# Shaping a minibinder against a Streptomyces ATPase

## The starting design

The starting design is a 73-residue minibinder that meets its target, a Streptomyces ATPase or possibly one domain of it, with two helices.

Target sequence: MSDSAREGIDITRVFEAPRERVFEAWTTPEDFAAWYGADAEVPLDRVSMDVRPGGAWSLVIVVPGTEMPFHGVYREVIAPERLVFTLKDATAPADIEGEVVTATFTELGDRSTEVVFQQRGGNLTAEQYAAAEDGWEAFFDTLAHHLVL

Starting binder: SEEERRERERRRKLKLVSFLLFRIVTYMKNKLKEIRKRSEDSDSEEVEDEEEEVKEDFDDALEYILKLLEEVQ

Here is the predicted structure of the unmutated complex.
Amino acid sequence: MSDSAREGIDITRVFEAPRERVFEAWTTPEDFAAWYGADAEVPLDRVSMDVRPGGAWSLVIVVPGTEMPFHGVYREVIAPERLVFTLKDATAPADIEGEVVTATFTELGDRSTEVVFQQRGGNLTAEQYAAAEDGWEAFFDTLAHHLVL
Amino acid sequence: SEEERRERERRRKLKLVSFLLFRIVTYMKNKLKEIRKRSEDSDSEEVEDEEEEVKEDFDDALEYILKLLEEVQ
Repeated sequence: MSDSAREGIDITRVFEAPRERVFEAWTTPEDFAAWYGADAEVPLDRVSMDVRPGGAWSLVIVVPGTEMPFHGVYREVIAPERLVFTLKDATAPADIEGEVVTATFTELGDRSTEVVFQQRGGNLTAEQYAAAEDGWEAFFDTLAHHLVL
Repeated sequence: SEEERRERERRRKLKLVSFLLFRIVTYMKNKLKEIRKRSEDSDSEEVEDEEEEVKEDFDDALEYILKLLEEVQ
């Protein structure tokens, strides 16, 4: 049995919204800024999203004393069922590729959408992946609330 | 119920604290490394001033974390 390090994040969540609406929340700057970062501020005027294969995205999470920039490139955009994009922030070593995020959206009912979320890259320690997973879970909790407003 | 809503908010904020702590520490370490790499003169007073600013920013970030933790009690 090979030694294994944690290689990423896997989350499955069901949201109370139509699939197209959930997909829009991931691909519209106004929506994305409202839920990415959870309780922390993401200034909309600093969000940039060119949602197409090869398009770049960036945003900043702001807390007192510091800013956490995040950025990447979309690899796949198949509306309303699939997104693949890269993700890099200041916690990554300077000379590595970023993480790869895959989100797959499956319609379970008129107002019920399953999102199967995966992050991979092997660029983080097990503790860093655990903290990043907590971040995504907090973001998804905020997304769930956002979608029912 | 109100109790269920408060518990969901508590869990969300604790998850956010987990996320923020690791990122803030890593971000600070990387900023200090960049400051030191840019200065070839290790005796530079400017480098010491920049490092102190990073420490002050870190203190501000920790105060935010503590406020989040107080909110979930």

The binder's first helix lies across the target's Asp39 loop, the helix bearing Asp134 and Asp141, and the nonpolar strand residues Met68 and Phe70. Its second helix rests against the target's turn from Val63 to Gly65.

All structures and effects described here come from computation, not laboratory measurement. Each trial is compared with the parent sequence, the best design up to that point, and substitutions are carried forward only where stated.

## The Pro64 turn and the acidic helix

Problem 1. Binder Tyr64 rests against target Val63 and Pro64. What does Tyr64Ile do?

Solution. It brings a large predicted loss, and the binder can no longer be placed reliably. A shorter, branched side chain probably cannot cover the turn as a flat ring does.

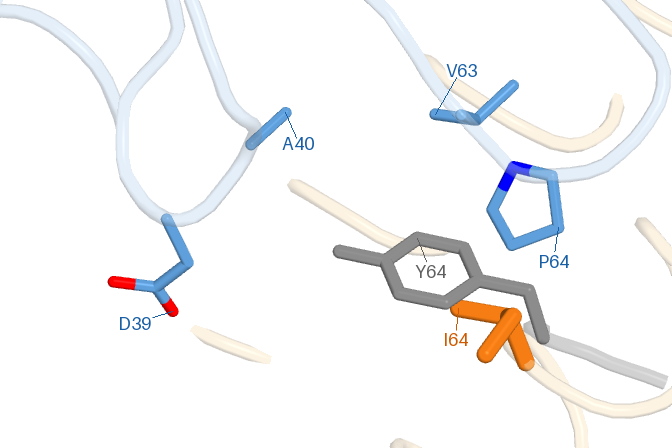
Tyr64Ile near target Val63 and Pro64, with the old side chain gray, the new one orange and target residues blue. Here and below, any dashes link polar atoms that lie close in one sampled model; the discussion ignores those that don't recur across predictions.

Problem 2. Binder Lys15 lies along target Asp134 and Glu137 and forms a salt bridge with Asp141. How does Lys15Leu fare?

Solution. Predicted affinity is essentially unchanged. Leucine keeps the packing and adds target Ala138. Binder Arg11 takes over the bridge to Asp141, which may compensate, though it also approaches the like charge of target Arg13.

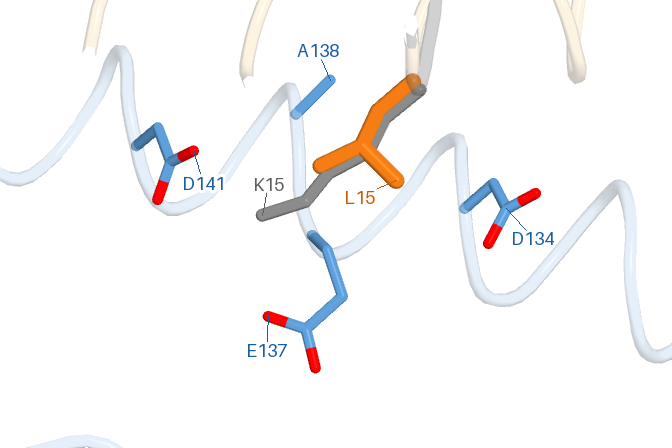
Lys15Leu beside target Asp134, Glu137, Ala138 and Asp141.

Problem 3. What happens when Lys15Tyr puts a ring against those same target acids?

Solution. Predicted binding is much weaker. Tyrosine touches the same residues as leucine, so its contacts do not explain the gap. The lost bridge to target Asp141 goes unreplaced here, and the rigid ring may fit poorly.

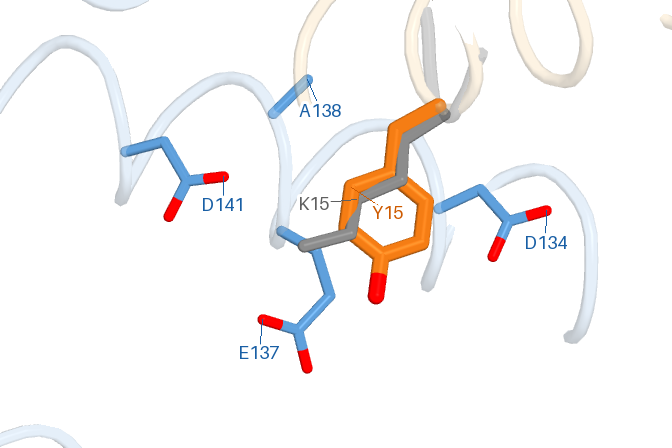
Lys15Tyr beside target Asp134, Glu137, Ala138 and Asp141.

Problem 4. Back at target Val63 and Pro64, what is the effect of Tyr64Leu?

Solution. The predicted effect is strongly negative, with no dependable binding position. Since leucine and isoleucine fare alike, hydrophobicity alone seems insufficient. Rings often stack well against proline.

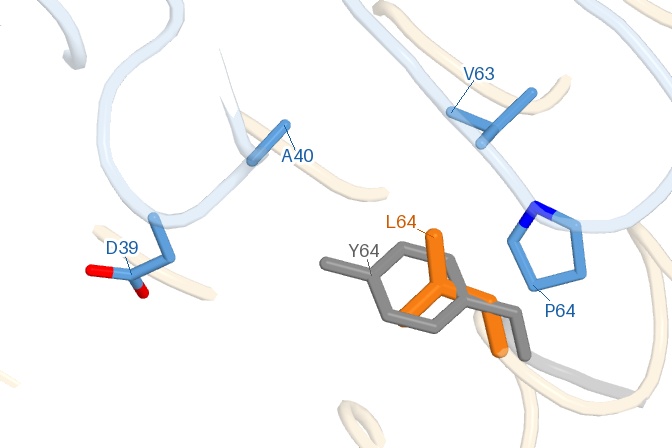
Tyr64Leu near target Val63 and Pro64.

## Around Asp39 and the nonpolar strands

Problem 5. Binder Arg12 forms a salt bridge with target Asp39 and leans on Ala138 and Asp141. What follows from Arg12Gln?

Solution. Predicted affinity holds steady. Glutamine retains the packing and hydrogen-bonds to target Thr142 and the Ala138 backbone. These bonds may offset the lost bridge, along with binder Lys13 leaving Asp39 and Lys15 releasing Asp141.

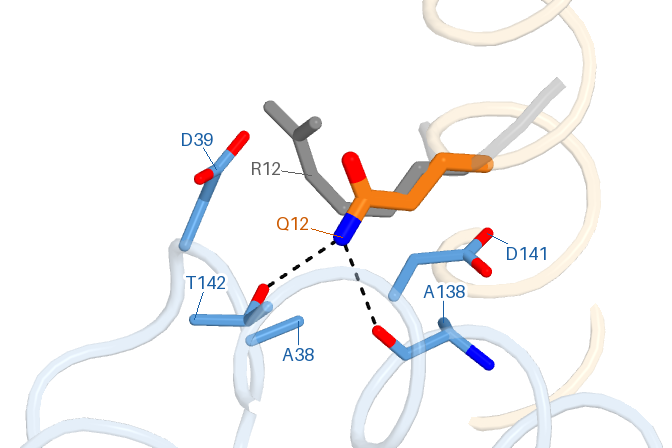
Arg12Gln among target Asp39, Ala138, Asp141 and Thr142.

Problem 6. Binder Ile24 only grazes target Thr66 and Met68. How does Ile24Phe compare?

Solution. Predicted affinity decreases sharply. The ring settles against target Thr66, and contacts form elsewhere, including a hydrogen bond from binder Asn30 to the target's Thr91 backbone. None of this explains the loss, though the ring may be too bulky.

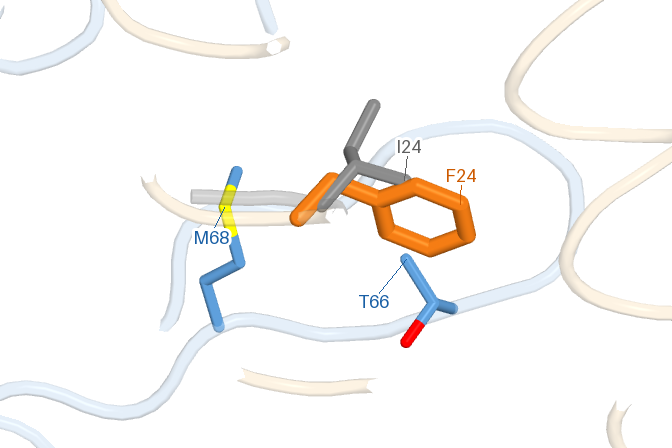
Ile24Phe next to target Thr66 and Met68.

Problem 7. Binder Arg12 pairs with target Asp39, while binder Leu20 contacts target Val63 and Met68. What does Arg12Tyr/Leu20Arg do?

Solution. The predicted loss is large, and the arrangement of the complex becomes uncertain. A charge against nonpolar strand residues is a plausible cause, but neither substitution is tested alone.

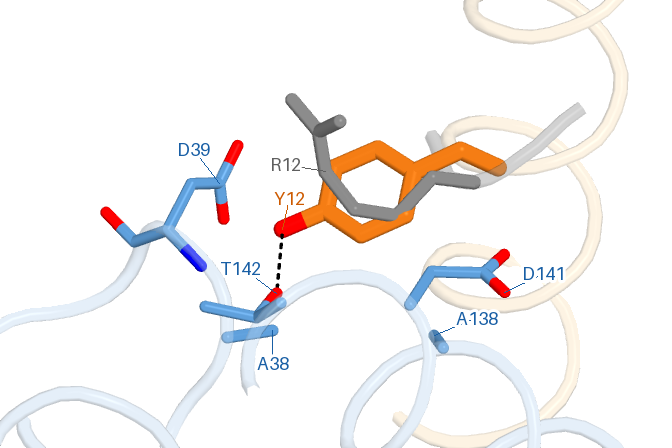
Arg12Tyr near target Asp39, Ala138, Asp141 and Thr142.

Problem 8. What if Arg12Leu alone replaces the arginine that meets target Asp39, Ala138 and Asp141?

Solution. Predicted binding is weaker. Leucine makes only glancing contact, and binder Lys13 slips off target Asp39. Given the glutamine result, this site appears to need hydrogen bonding more than a positive charge.

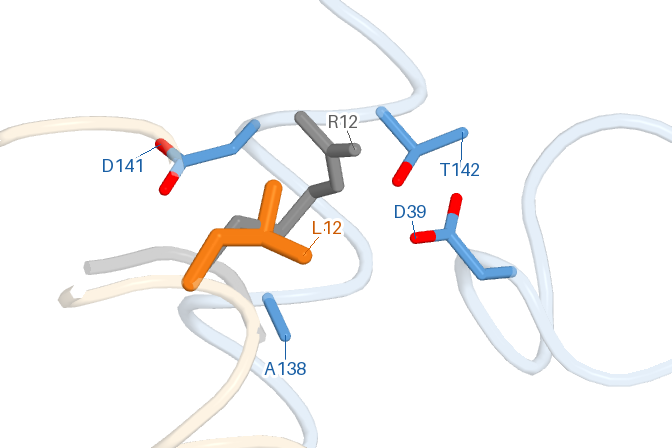
Arg12Leu among target Asp39, Ala138, Asp141 and Thr142.

## The turn and the central face

Problem 9. Binder Ala61 makes a backbone hydrogen bond with target Pro64, and binder Tyr64 covers target Val63 and Pro64. How does Ala61Glu/Tyr64Gln fare?

Solution. Predicted affinity falls steeply, and no trustworthy placement emerges. Losing the ring could account for this, as in the other Tyr64 trials, so the glutamate cannot be judged.

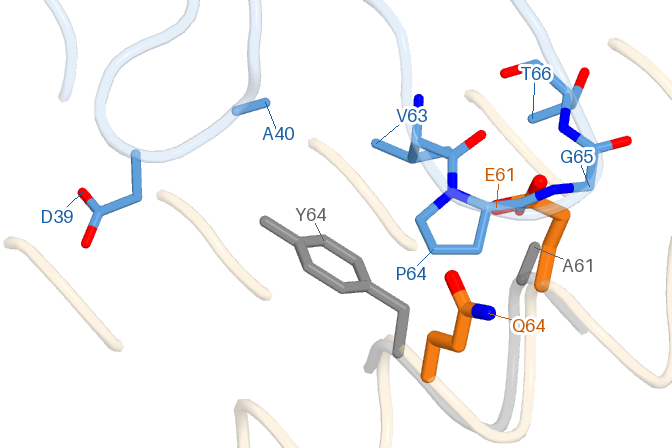
Ala61Glu/Tyr64Gln laid onto the earlier design's pose, near target Val63, Pro64, Gly65 and Thr66.

Problem 10. Binder Phe19 nestles among target Ile61, Phe70, Gly135 and Phe139. Binder Arg23 lies over target Met68 and Phe70 and pairs with Asp89. What does Phe19Leu/Arg23Tyr do?

Solution. The predicted effect is negative. Leu19 gives up target Ile61 and Phe70 while reaching Met68. Tyr23 hydrogen-bonds to the target's Glu67 backbone and touches Met68 and Thr91, but loses Phe70 and the salt bridge. Reduced packing, the missing charge or both may be responsible.

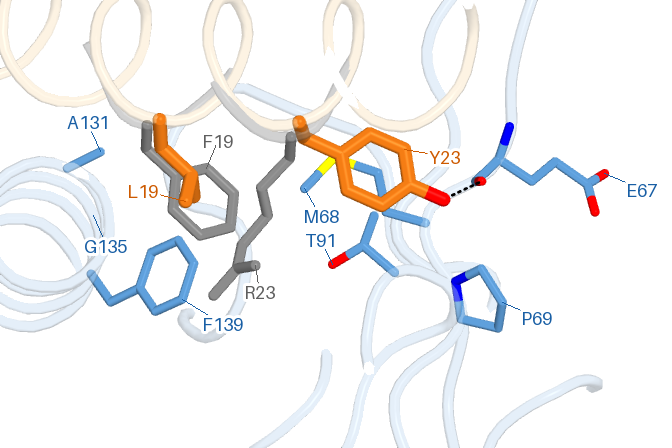
Phe19Leu/Arg23Tyr with target Glu67, Met68, Thr91, Gly135 and Phe139.

Problem 11. Binder Arg12 pairs with target Asp39, and binder Phe19 fills the hollow by target Ile61, Phe70, Gly135 and Phe139. What does Arg12His/Phe19Tyr do?

Solution. There is a predicted gain, and both substitutions enter the parent sequence. His12 hydrogen-bonds to target Asp39 and Asp141 while staying against Ala138. Tyr19 keeps the ring's contacts except Phe70. Histidine's bonds suit the acidic site and tyrosine preserves aromatic bulk, but the credit cannot be divided.

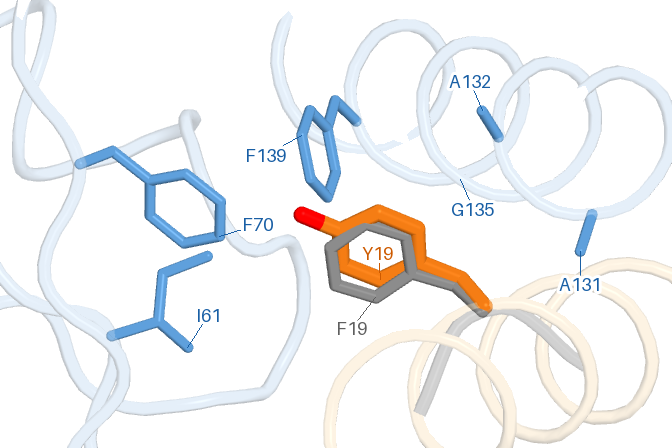
Phe19Tyr among target Ile61, Phe70, Gly135 and Phe139.

Problem 12. In this parent's model, binder Arg23 rests on target Phe70. What is the effect of Arg23Lys?

Solution. Predicted binding stays about the same. Lysine spans target Met68 and Phe70 and forms a salt bridge with Asp89, as arginine does in the starting design. Either long, positive side chain seems able to cross the nonpolar surface toward the acid.

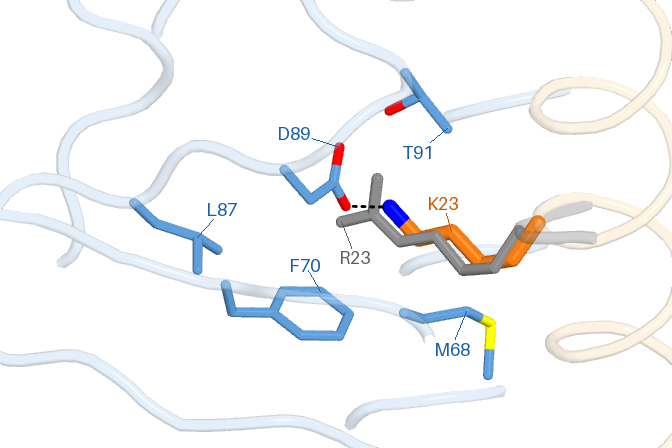
Arg23Lys with target Met68, Phe70 and Asp89.

## The flanking loops and neighboring surfaces

Problem 13. Binder Ala61 meets target Pro64 through a backbone hydrogen bond. What follows from Ala61Asp?

Solution. Predicted affinity increases, and Asp61 joins the parent sequence. In place of the old bond, it hydrogen-bonds to target Thr66 and the Gly65 backbone. A short carboxylate is probably well matched to the donors this turn exposes. Binder Lys13 also gains a salt bridge with target Asp39.

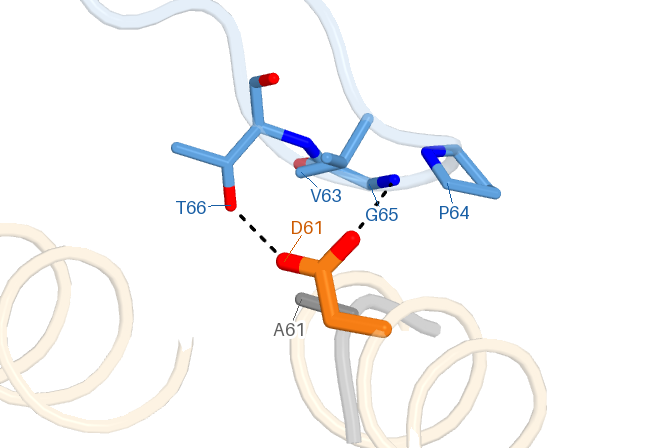
Ala61Asp at target Val63, Pro64, Gly65 and Thr66.

Problem 14. Binder Leu16 sits against target Ala38 and Asp39. How does Leu16Asn fare?

Solution. A large predicted loss results, with the binder's position left in doubt. Leucine likely supplies nonpolar cover for this loop that a smaller, polar amide cannot.

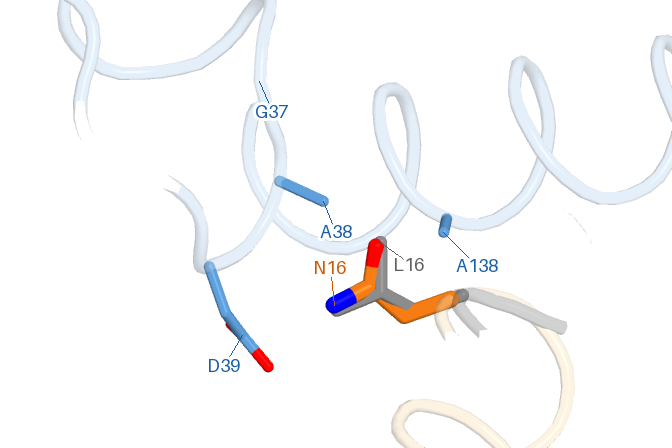
Leu16Asn near target Gly37, Ala38, Asp39 and Ala138.

Problem 15. Binder Phe22 contacts target Gln128 and Ala131, and binder Ile24 now contacts target Val63 and Met68. What does Phe22Trp/Ile24Leu do?

Solution. The predicted effect is neutral. Trp22 extends to target Leu124 and Ala132, and Leu24 adds Thr66, while binder Asn30 loses its hydrogen bond to target Thr91. Both sites seem to accept similar side chains, though opposing effects could cancel.

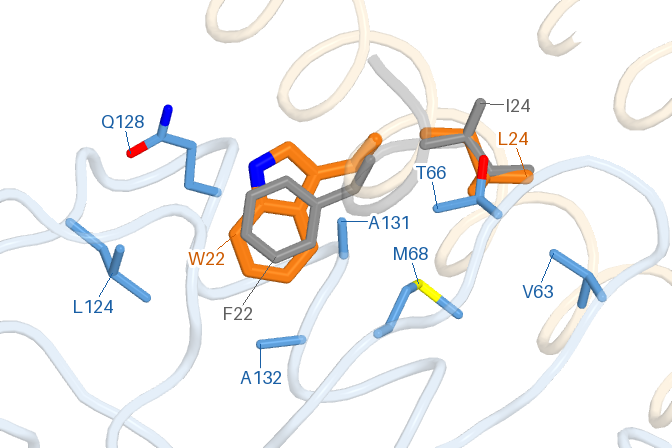
Phe22Trp/Ile24Leu with target Val63, Thr66, Met68, Leu124, Gln128, Ala131 and Ala132.

Problem 16. Binder Asp60 just brushes target Pro64 and Gly65. What happens with Asp60Glu?

Solution. Predicted affinity shows no clear change. Glutamate stays equally peripheral, so the extra length probably has nothing to engage.

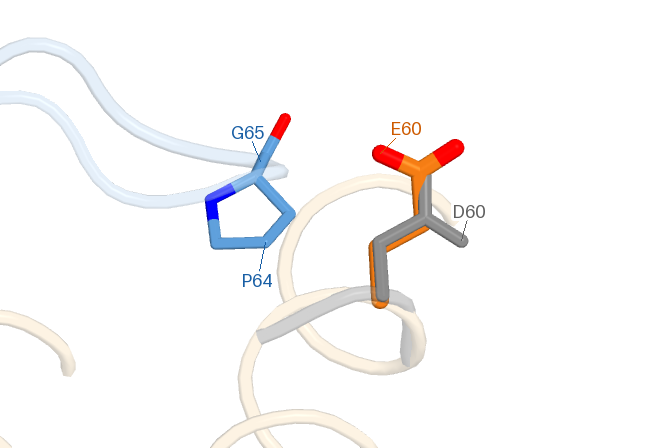
Asp60Glu near target Pro64 and Gly65.

Problem 17. Binder Lys13 forms a salt bridge with target Asp39. Binder Arg23 now forms one with target Asp89 while lying over Met68 and Phe70. What does Lys13Ile/Arg23Lys do?

Solution. Predicted binding is far weaker. Lys23 preserves arginine's contacts, but Ile13 scarcely reaches target Asp39, and binder Asn30 loses its bond to target Thr91. Arg23Lys alone is neutral in an earlier parent, which suggests, without proving, that replacing Lys13 causes the loss.

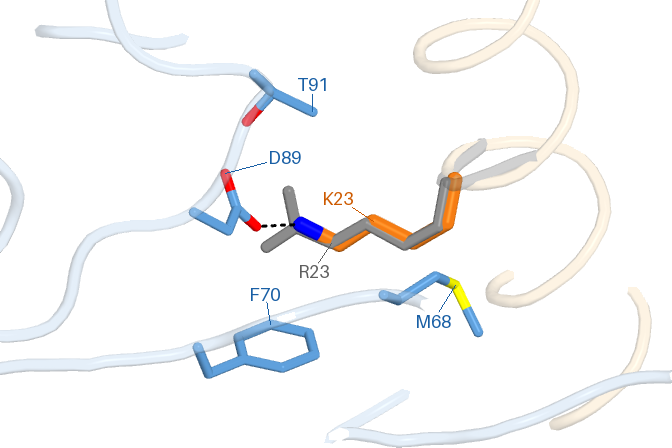
Arg23Lys with target Met68, Phe70, Asp89 and Thr91.

## The resulting design

The best design carries Arg12His/Phe19Tyr/Ala61Asp. Its interface is modelled with confidence, and its predicted binding is much stronger than that of the starting design.

Final binder: SEEERRERERRHKLKLVSYLLFRIVTYMKNKLKEIRKRSEDSDSEEVEDEEEEVKEDFDDDLEYILKLLEEVQ

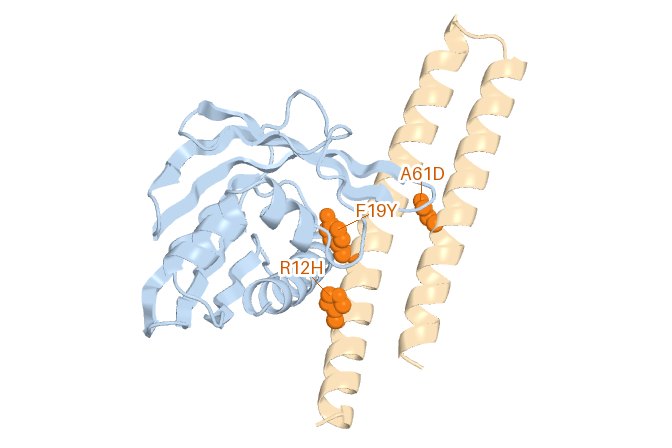
The whole final complex, with the target pale blue, the binder pale orange and side chains that differ from the start as orange spheres.

## What this target wants

The predictions favor nonpolar and aromatic contacts supported by well-placed polar groups. Binder Tyr64 at target Val63 and Pro64, and binder Leu16 at target Ala38 and Asp39, appear to anchor the interface. Position 19 does best with a ring against target Gly135 and Phe139, although it is only varied alongside other positions.

Among the polar sites, the predictions favor a hydrogen-bonding residue at binder position 12, with histidine in the best design, and aspartate at 61 for target Gly65 and Thr66. They also support keeping Lys13 for target Asp39, and arginine or lysine at 23 for target Asp89. Leucine at 15, glutamate at 60, and Trp22 with Leu24 are tolerated without predicted gain.

The predictions argue against aliphatic replacements for Tyr64, asparagine at 16, leucine at 12, tyrosine at 15 and phenylalanine at 24. Arginine at 20 and isoleucine at 13 are also suspect, though each appears only as part of a pair.